Side chains at the interface of a minibinder and PaxB

The target is a sequence from PaxB, a bacterial ATP-binding protein involved in exotoxin translocation. Its binding site is a set of largely hydrophobic strands, bordered by helices and polar loops.

Target sequence: MQDGVIFSESIARNIAVDDYDIDKKRMRDAAQIACIDEYIDNLPLGYNTKIGQDGLGLSQGQKQRILIARAVYKNPSFIFLDEATNALDANNERHIVKNLDEFYHGKTVVIVAHRLSTVRNADNIVVLEQGIIVEQGTHEELSARRGRYYNLVKNQLELGT

Starting 63-residue minibinder: SRFKSKEEIRSFFRDLLSKVKPGETLTVISPPDDLITDTAQEVVREIAGPEFLVIYLRPYRNN

The two are predicted to dock like this:
């Protein structure tokens, strides 16, 4: 089963992919973390709304938030976060990232090309260029070196400020 | 210098991920490169099995 695919099924089935009996509280909590619970609640059929090819069309950002809710509902101990490019606007992304920060507690998280506002909490940051590790350390260590990482963070903070 | 094959990327991520302790956060900052990202996902899936999940913060790609 592909992790990044929206199925022609209900929203509930798209969030709780593997469960025969859906845990409704867990499903609603996951949708809340993904910041899509209010939108779903305002639909006439709520979580029973069919989506995908034969159902309600979702925006790219709404599809992304359904996939985030799927991740939270599954509650894995190991998370790979793929952030090469971002379809969410900055305000929605900030709320979702903040909610996910609490979800990450106690979990192993691997992030590629993350928004740098949350990189400060990483236990190990690896800067990869041309197939080699050019810098490695914590945010504090790499910032103090004023090298490649520092310049990347400085540029993003200036854009984000 | 550059990765010369998918197998080099796979070996790199296997080595890197073998050093991650449970509950730790590893952040890899790299230039945008779908081959690097997709290969990393494959390796994470192999190592973590059904316990892993990918969260996409990028445009939905099922075109």
């Amino acid at each position: 089963m592909q992790d990044g695919v929206i199925f022609s099924e209900s929203i509930a089935r798209n969030i709780a992919v593997d469960d025969y009996d859906i845990d409704k509280k867990r499903m609603r909590d996951a949708a809340q973390i993904a910041c899509i619970d209010e939108y779903i609640d305002n639909l006439p059929l709520g979580y029973n709304t069919k989506i995908g090819q034969d159902g309600l069309g979702l925006s790219q950002g709404q599809k992304q938030r359904i996939l985030i809710a799927r991740a939270v509902y599954k509650n894995p101990s190991f998370i790979f976060l793929d952030e090469a490019t971002n379809a969410l606007d900055a305000n929605n992304e900030r709320h979702i990232v903040k909610n996910l920060d609490e979800f990450y507690h106690g979990k192993t998280v691997v992030i590629v090309a993350h928004r740098l506002s949350t990189v400060r909490n990483a236990d190990n940051i690896v800067v990869l260029e041309q197939g080699i590790i050019v810098e490695q350390g914590t945010h504090e260590e790499l910032s103090a070196r004023r090298g490649r990482y520092y310049n990347l963070v400085k540029n993003q903070l200036e854009l984000g400020t | 210098s550059r990765f010369k094959s998918k197998e080099e990327i796979r070996s790199f991520f296997r080595d890197l991920l073998s050093k991650v302790k449970p509950g730790e956060t590893l952040t890899v900052i790299s230039p945008p490169d779908d081959l690097i990202t997709d290969t990393a996902q494959e390796v994470v899936r192999e190592i973590a099995g059904p316990e892993f999940l990918v969260i996409y913060l990028r445009p939905y790609r099922n075109n």

The binder's first strand, residues 24 to 30, forms backbone hydrogen bonds with the target segments around I111 and V126. Its second strand, residues 52 to 57, pairs with target F78 to D82, while its second helix covers target F78 and F80. All structures and binding outcomes here are computer predictions, not measurements. Each mutant is made from, and compared with, the best design so far, called the baseline.

The first mutant changes R to Q at position 2, in a loop whose backbone hydrogen bonds to target Q130. The mutation is predicted to leave affinity about the same, and the baseline stays. Glutamine rests against Q130 without that bond, suggesting that this loop has some latitude.

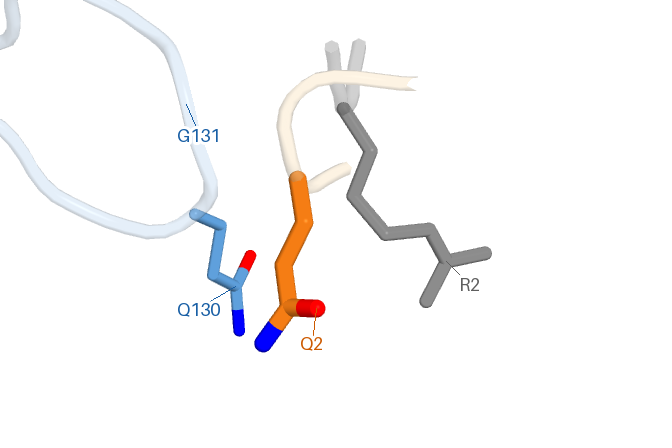
R to Q at position 2 near target Q130 and G131, with the old side chain gray, the new one orange and target residues blue. Only one of the repeated predictions is pictured each time, with dashes for its possible hydrogen bonds; a bond that most other predictions lack is treated as absent in the text.

The mutation Q to A at position 41 shortens a helix residue that touches target F80. This binder is expected to stick about as well as the baseline and is not kept. Alanine still reaches F80, so the glutamine amide probably adds little.

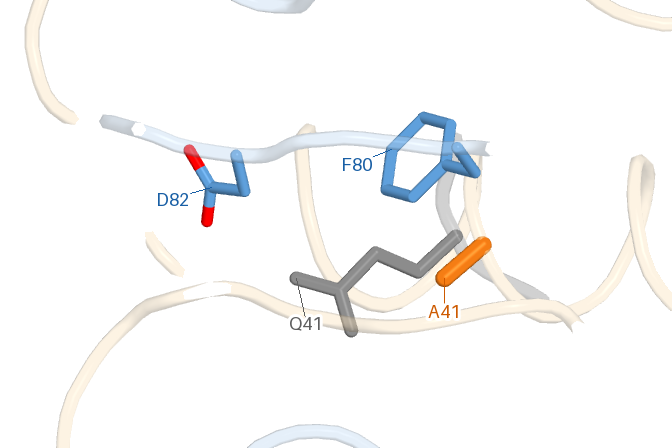
Q to A at position 41, with target F80 and D82.

The next mutant combines L to I at position 17 with S to M at position 30. The leucine touches target V110, and the serine target L128. With these mutations, predicted binding improves greatly, and both enter the baseline. Binder I17 only grazes the target, but M30 lies against target V112 and L128 and adds a backbone hydrogen bond to target A113. A longer nonpolar side chain plausibly suits this hydrophobic patch, although neither mutation is tested alone.

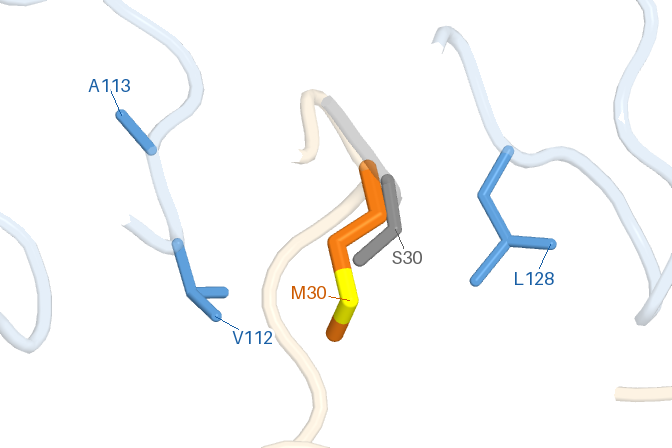
S to M at position 30, with target V112, A113 and L128.

Now consider E to N at position 42, which has no stable target contact, and F to Y at position 52, whose ring meets target F80. Little effect on affinity is expected, and the baseline stands. N42 stays free, while Y52 lies against target S77 and F78. Binder L53 loses its backbone pairing, a loss the new ring contacts may offset.

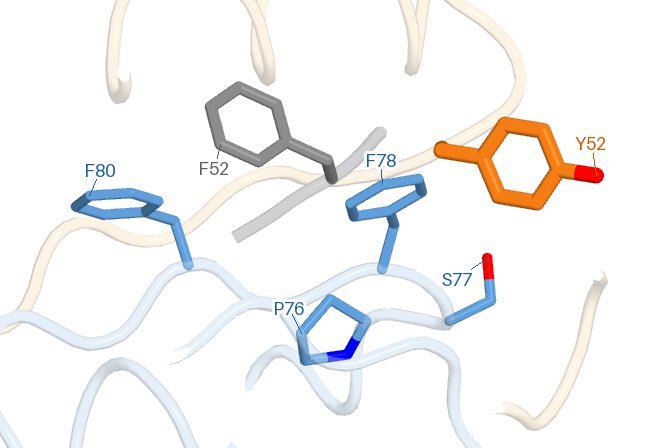
F to Y at position 52, with target P76, S77, F78 and F80.

Another mutant carries I to V at position 17 and L to P at position 53. The isoleucine grazes target F78 and V110; the leucine touches target A71, K74 and P76 and pairs with the backbone of F78 and F80. The mutations compromise predicted affinity and are dropped. V17 makes the same light contacts, but P53 loses the pairing, and binder I55 loses its bond to target D82. Proline has no amide hydrogen to donate and probably disrupts the strand.

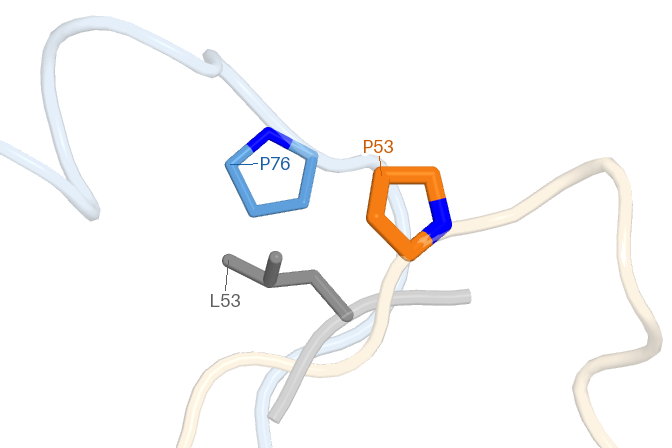
L to P at position 53 near target P76, with the old binder laid onto the new pose.

In the first strand, E to K at position 24 accompanies V to W at position 28. The old side chains touch target D123 and L128, respectively. This binder is predicted to stick far worse than the baseline and is set aside. It has no reliable pose from which to read contacts. Tryptophan may be too bulky for a strand flanked by target on both sides, though the charge reversal could also matter.

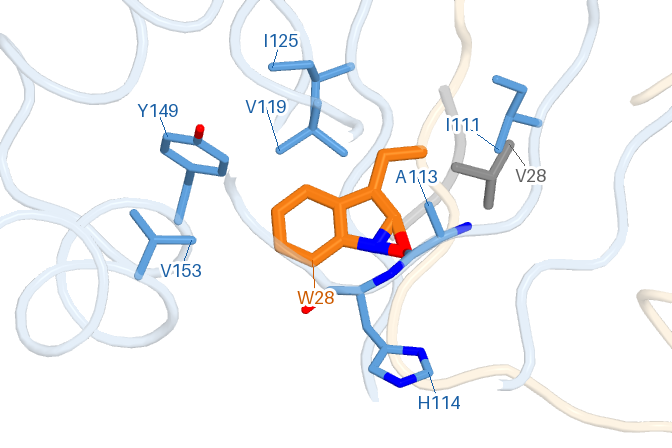
V to W at position 28, with target I111, A113, V119 and I125.

The mutations Q to V at position 41 and F to A at position 52 alter two neighbors of target F80. With both, modelled binding holds steady, and the baseline is unchanged. V41 still touches F80, and A52 meets target F78. An aromatic ring at position 52 thus appears dispensable, at least alongside V41.

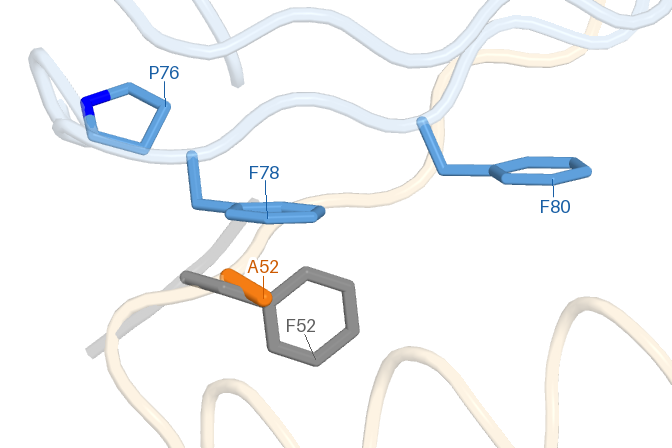
F to A at position 52, with target P76, F78 and F80.

Next come L to D at position 26 and V to G at position 28. The leucine lies against target V110, N124 and V126, and the valine against target L128. The predicted effect on affinity is severely detrimental, and neither is kept. The binder cannot be placed with confidence. Aspartate would bring charge into largely nonpolar surroundings, while glycine would remove packing and loosen the strand.

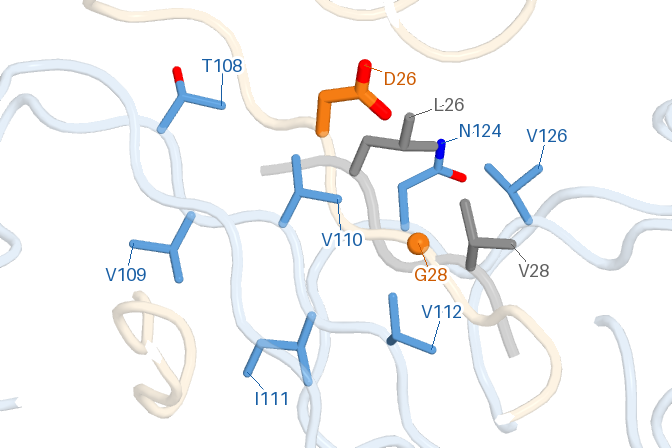
L to D at position 26 and V to G at position 28, with target V110, I111, N124 and V126.

A further mutant joins V to F at position 20, which brushes target T108, with I to V at position 29, which contacts target V119, I125 and Y149. The mutations lower predicted affinity, so the baseline stays. F20 settles against T108, while V29 keeps its backbone bonds but packs only against I125. The shorter side chain may underfill this hydrophobic space, though binder E24 and T25 also lose contacts.

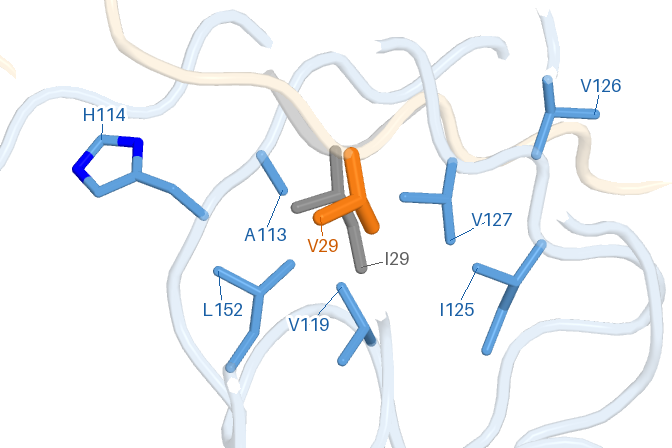
I to V at position 29, with target V119, I125 and V127.

The mutation M to L at position 30 replaces the methionine beside target V112 and L128, and comes with E to R at position 42, which lacks a lasting target contact. This binder is expected to stick far worse than the baseline and is dropped. L30 keeps V112 and gains a hydrogen bond to target H114, but loses L128 and the backbone bond to target A113. Branched leucine may fit less well than flexible methionine. R42 still has no steady partner, although its reversed charge could contribute.

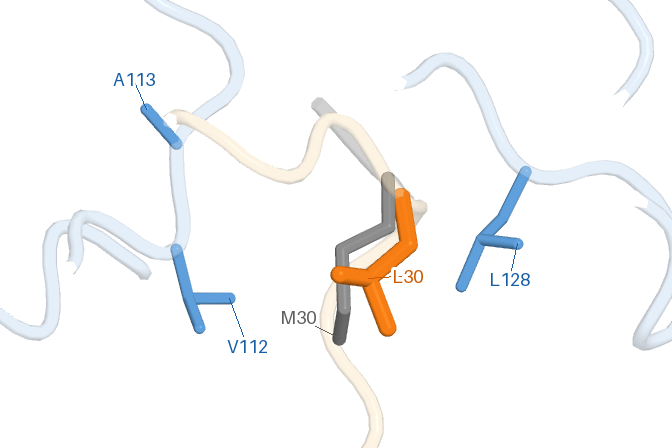
M to L at position 30, with target V112, A113 and L128.

On the second helix, Q to L at position 41 is paired with V to A at position 44. Both old residues touch target F80, and the valine also meets target F78 and V110. With this pair, computed binding improves greatly, making it the new baseline. L41 reaches target M1 as well as F80, and A44 retains both aromatic neighbors. Leucine adds nonpolar surface, and alanine may let the helix sit more comfortably over the rings, but their contributions cannot be separated.

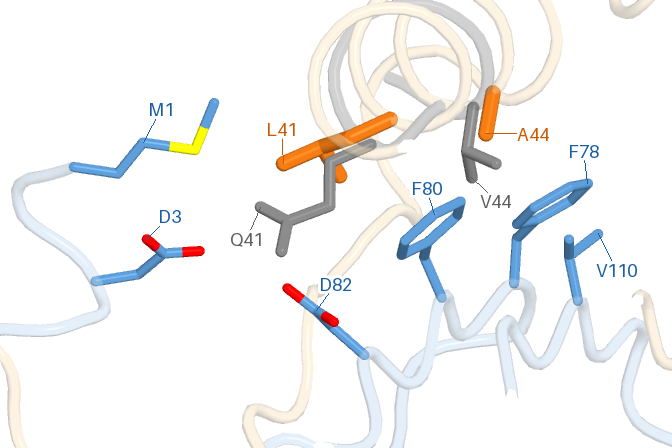
Q to L at position 41 and V to A at position 44, with target M1, F78, F80 and V110.

The following mutant has A to S at position 48 and I to L at position 55. The alanine touches target F78, and the isoleucine target A71, I79 and L81. The expected effect on affinity is detrimental, and the baseline stands. S48 stays against F78, while L55 keeps its backbone bonds but trades its packing partners for target I68. Either that shift or a hydroxyl beside the aromatic ring could be responsible.

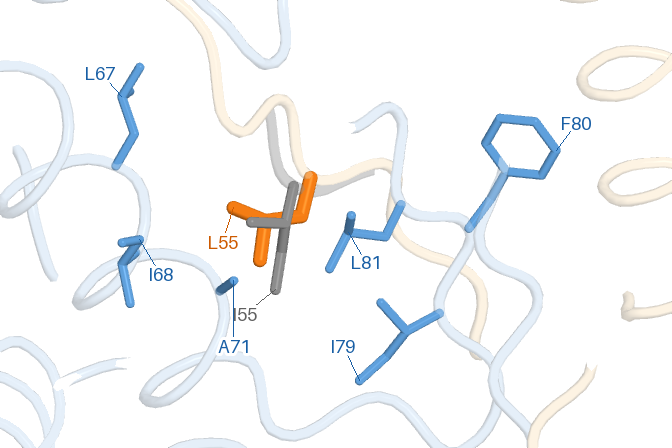
I to L at position 55, with target I68, A71, I79 and L81.

Adjacent strand residues change with T to W at position 27 and V to E at position 28. The threonine touches target I111 and V119, and the valine target L128. These mutations sharply compromise predicted affinity and are discarded. No dependable pose emerges, but added bulk and a charge among hydrophobic neighbors could each disturb strand pairing.

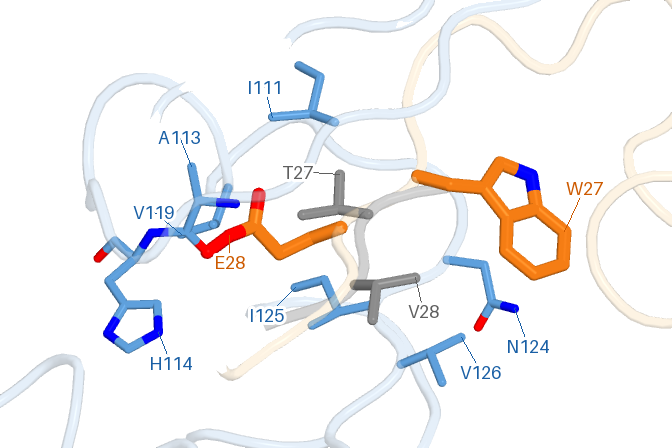
T to W at position 27 and V to E at position 28, with target I111, A113 and V119.

The mutations K to R at position 21 and E to D at position 24 both preserve charge. The lysine grazes target T108, and the glutamate rests against target D123. The binder bearing them is predicted to stick far worse than the baseline and is not retained. R21 remains peripheral, but D24 puts its negative charge close to D123, and binder G23 loses its hydrogen bond to T108. Repulsion is a plausible cause, since the longer glutamate may be better able to turn its charge away.

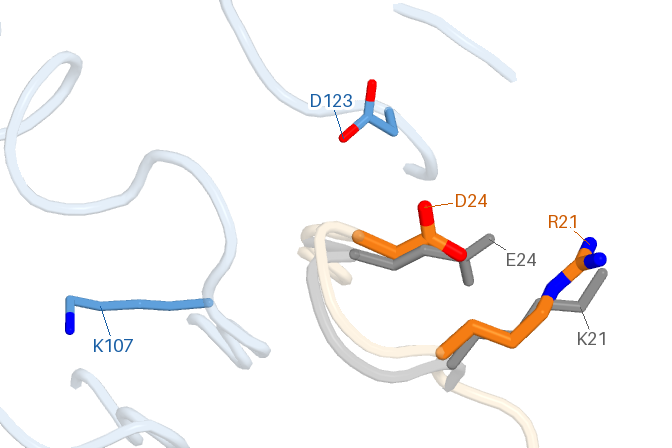
K to R at position 21 and E to D at position 24, with target K107 and D123.

Each strand grows slightly bulkier with V to I at position 28, beside target L128, and V to I at position 54, beside target F80. With these mutations, modelled binding weakens, so the baseline stays. I28 keeps the same partners and I54 adds target D3, but binder E51 and L57 lose backbone bonds to target S77 and A84. The mutated residues' own contacts do not explain the result; the extra volume may strain the pairing.

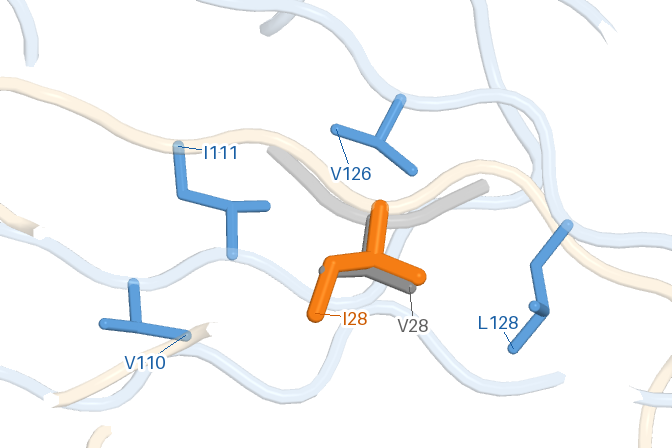
V to I at position 28, with target V110, I111, V126 and L128.

The mutation T to W at position 27 returns, now with Y to W at position 56. The threonine contacts target I111 and V119, while the tyrosine touches target D82 and has a backbone hydrogen bond with target Q64. The computed effect on affinity is strongly detrimental, and both are dropped. W27 adds target A113, A122 and I125, whereas W56 exchanges its partners for target D3. Crowding at position 27 or the losses at 56 may outweigh the added packing.

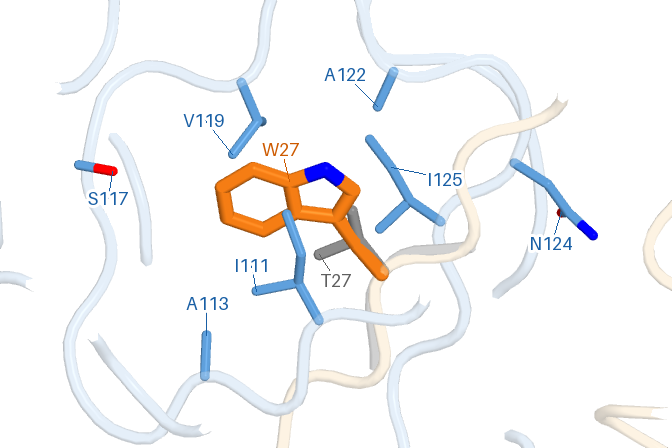
T to W at position 27, with target I111, A113, V119, A122 and I125.

Another pair is L to F at position 26, now touching target N124, and I to W at position 55, touching target A71, I79 and L81. The mutations greatly reduce predicted affinity and are not kept. F26 retains its pairing and adds target V126. W55 leaves I79 and L81 for target R70, K74 and P76 and loses its backbone bond to target D82, suggesting that the ring cannot fit where isoleucine sits.

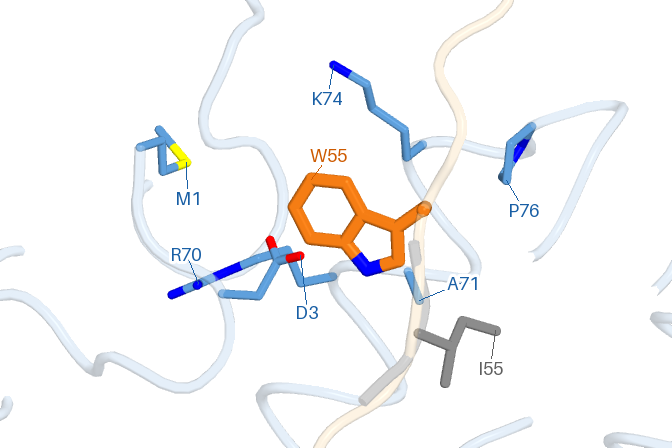
I to W at position 55 near target R70, A71, K74 and P76, with the old binder laid onto the new pose.

The single mutation L to G at position 53 removes a side chain that touches target A71, K74 and P76. This binder is predicted to stick better than the baseline and replaces it. Unlike proline, glycine preserves the backbone bonds to target F78 and F80. The backbones of binder P50 and F52 now hydrogen bond to K74, and binder I55 reaches target L100. Removing the leucine apparently lets its neighbors fit more closely.

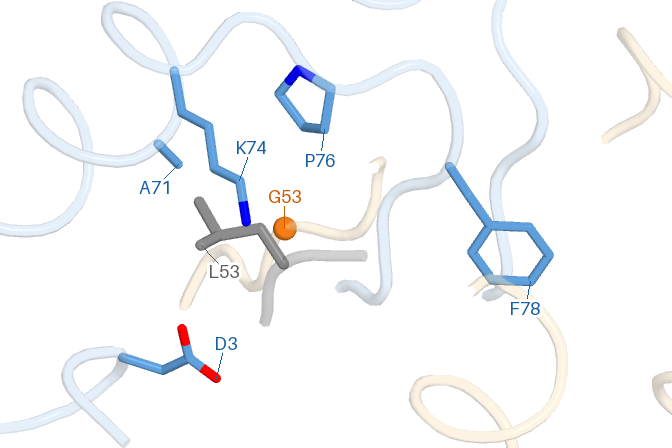
L to G at position 53, with target A71, K74, P76 and F78.

On this baseline, K to S at position 21 is combined with I to L at position 55. The lysine brushes target T108, and the isoleucine contacts target A71, I79, L81, L100 and Y104. With both mutations, predicted binding holds steady, and the baseline stays. S21 remains peripheral, while L55 keeps all those partners and adds target I68. G53 may leave room for leucine, although the earlier L55 mutant also differed in carrying S48.

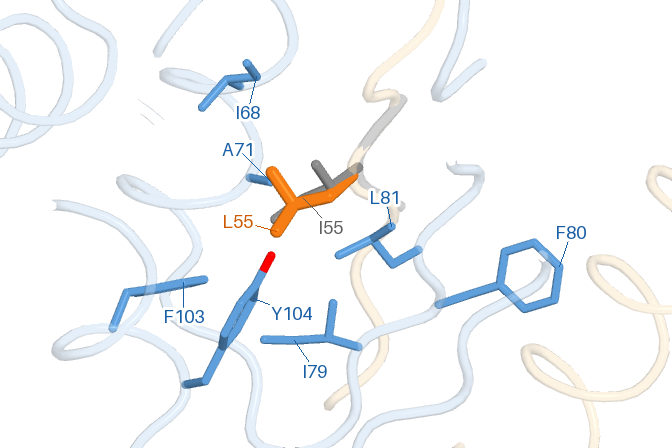
I to L at position 55, with target I68, A71, I79, L81 and Y104.

The best design overall carries L to I at position 17, S to M at position 30, Q to L at position 41, V to A at position 44 and L to G at position 53. It is predicted to bind far better than the start, with a confidently modelled interface.

Final sequence: SRFKSKEEIRSFFRDLISKVKPGETLTVIMPPDDLITDTALEVAREIAGPEFGVIYLRPYRNN

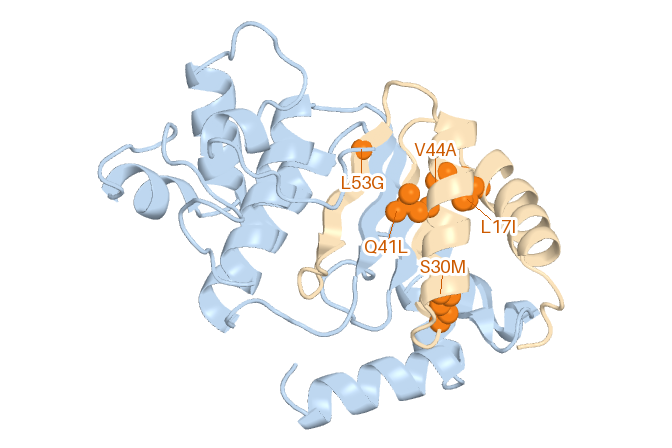
The final complex, with the target pale blue, the binder pale orange and side chains that differ from the start as orange spheres.

The predictions favor a binder whose two strands keep their backbone pairing with PaxB and carry side chains of closely matched size. In the first strand, that means leucine at 26, threonine at 27, valine at 28, isoleucine at 29 and a flexible methionine at 30 against target V112 and L128. In the second, they favor glycine at 53 and a medium aliphatic residue at 55, with binder Y56 and R58 retained beside target D82. The helix over target F78 and F80 does best with leucine at 41 and alanine at 44 together, while positions 2 and 52 appear tolerant.

The predictions disfavor proline at 53, tryptophan at 27 or 55, leucine at 30, acidic residues in the middle of the first strand, aspartate at 24 beside target D123, and every tested replacement of binder V28. These cautions come from paired mutations, so each is an inference about the individual residue.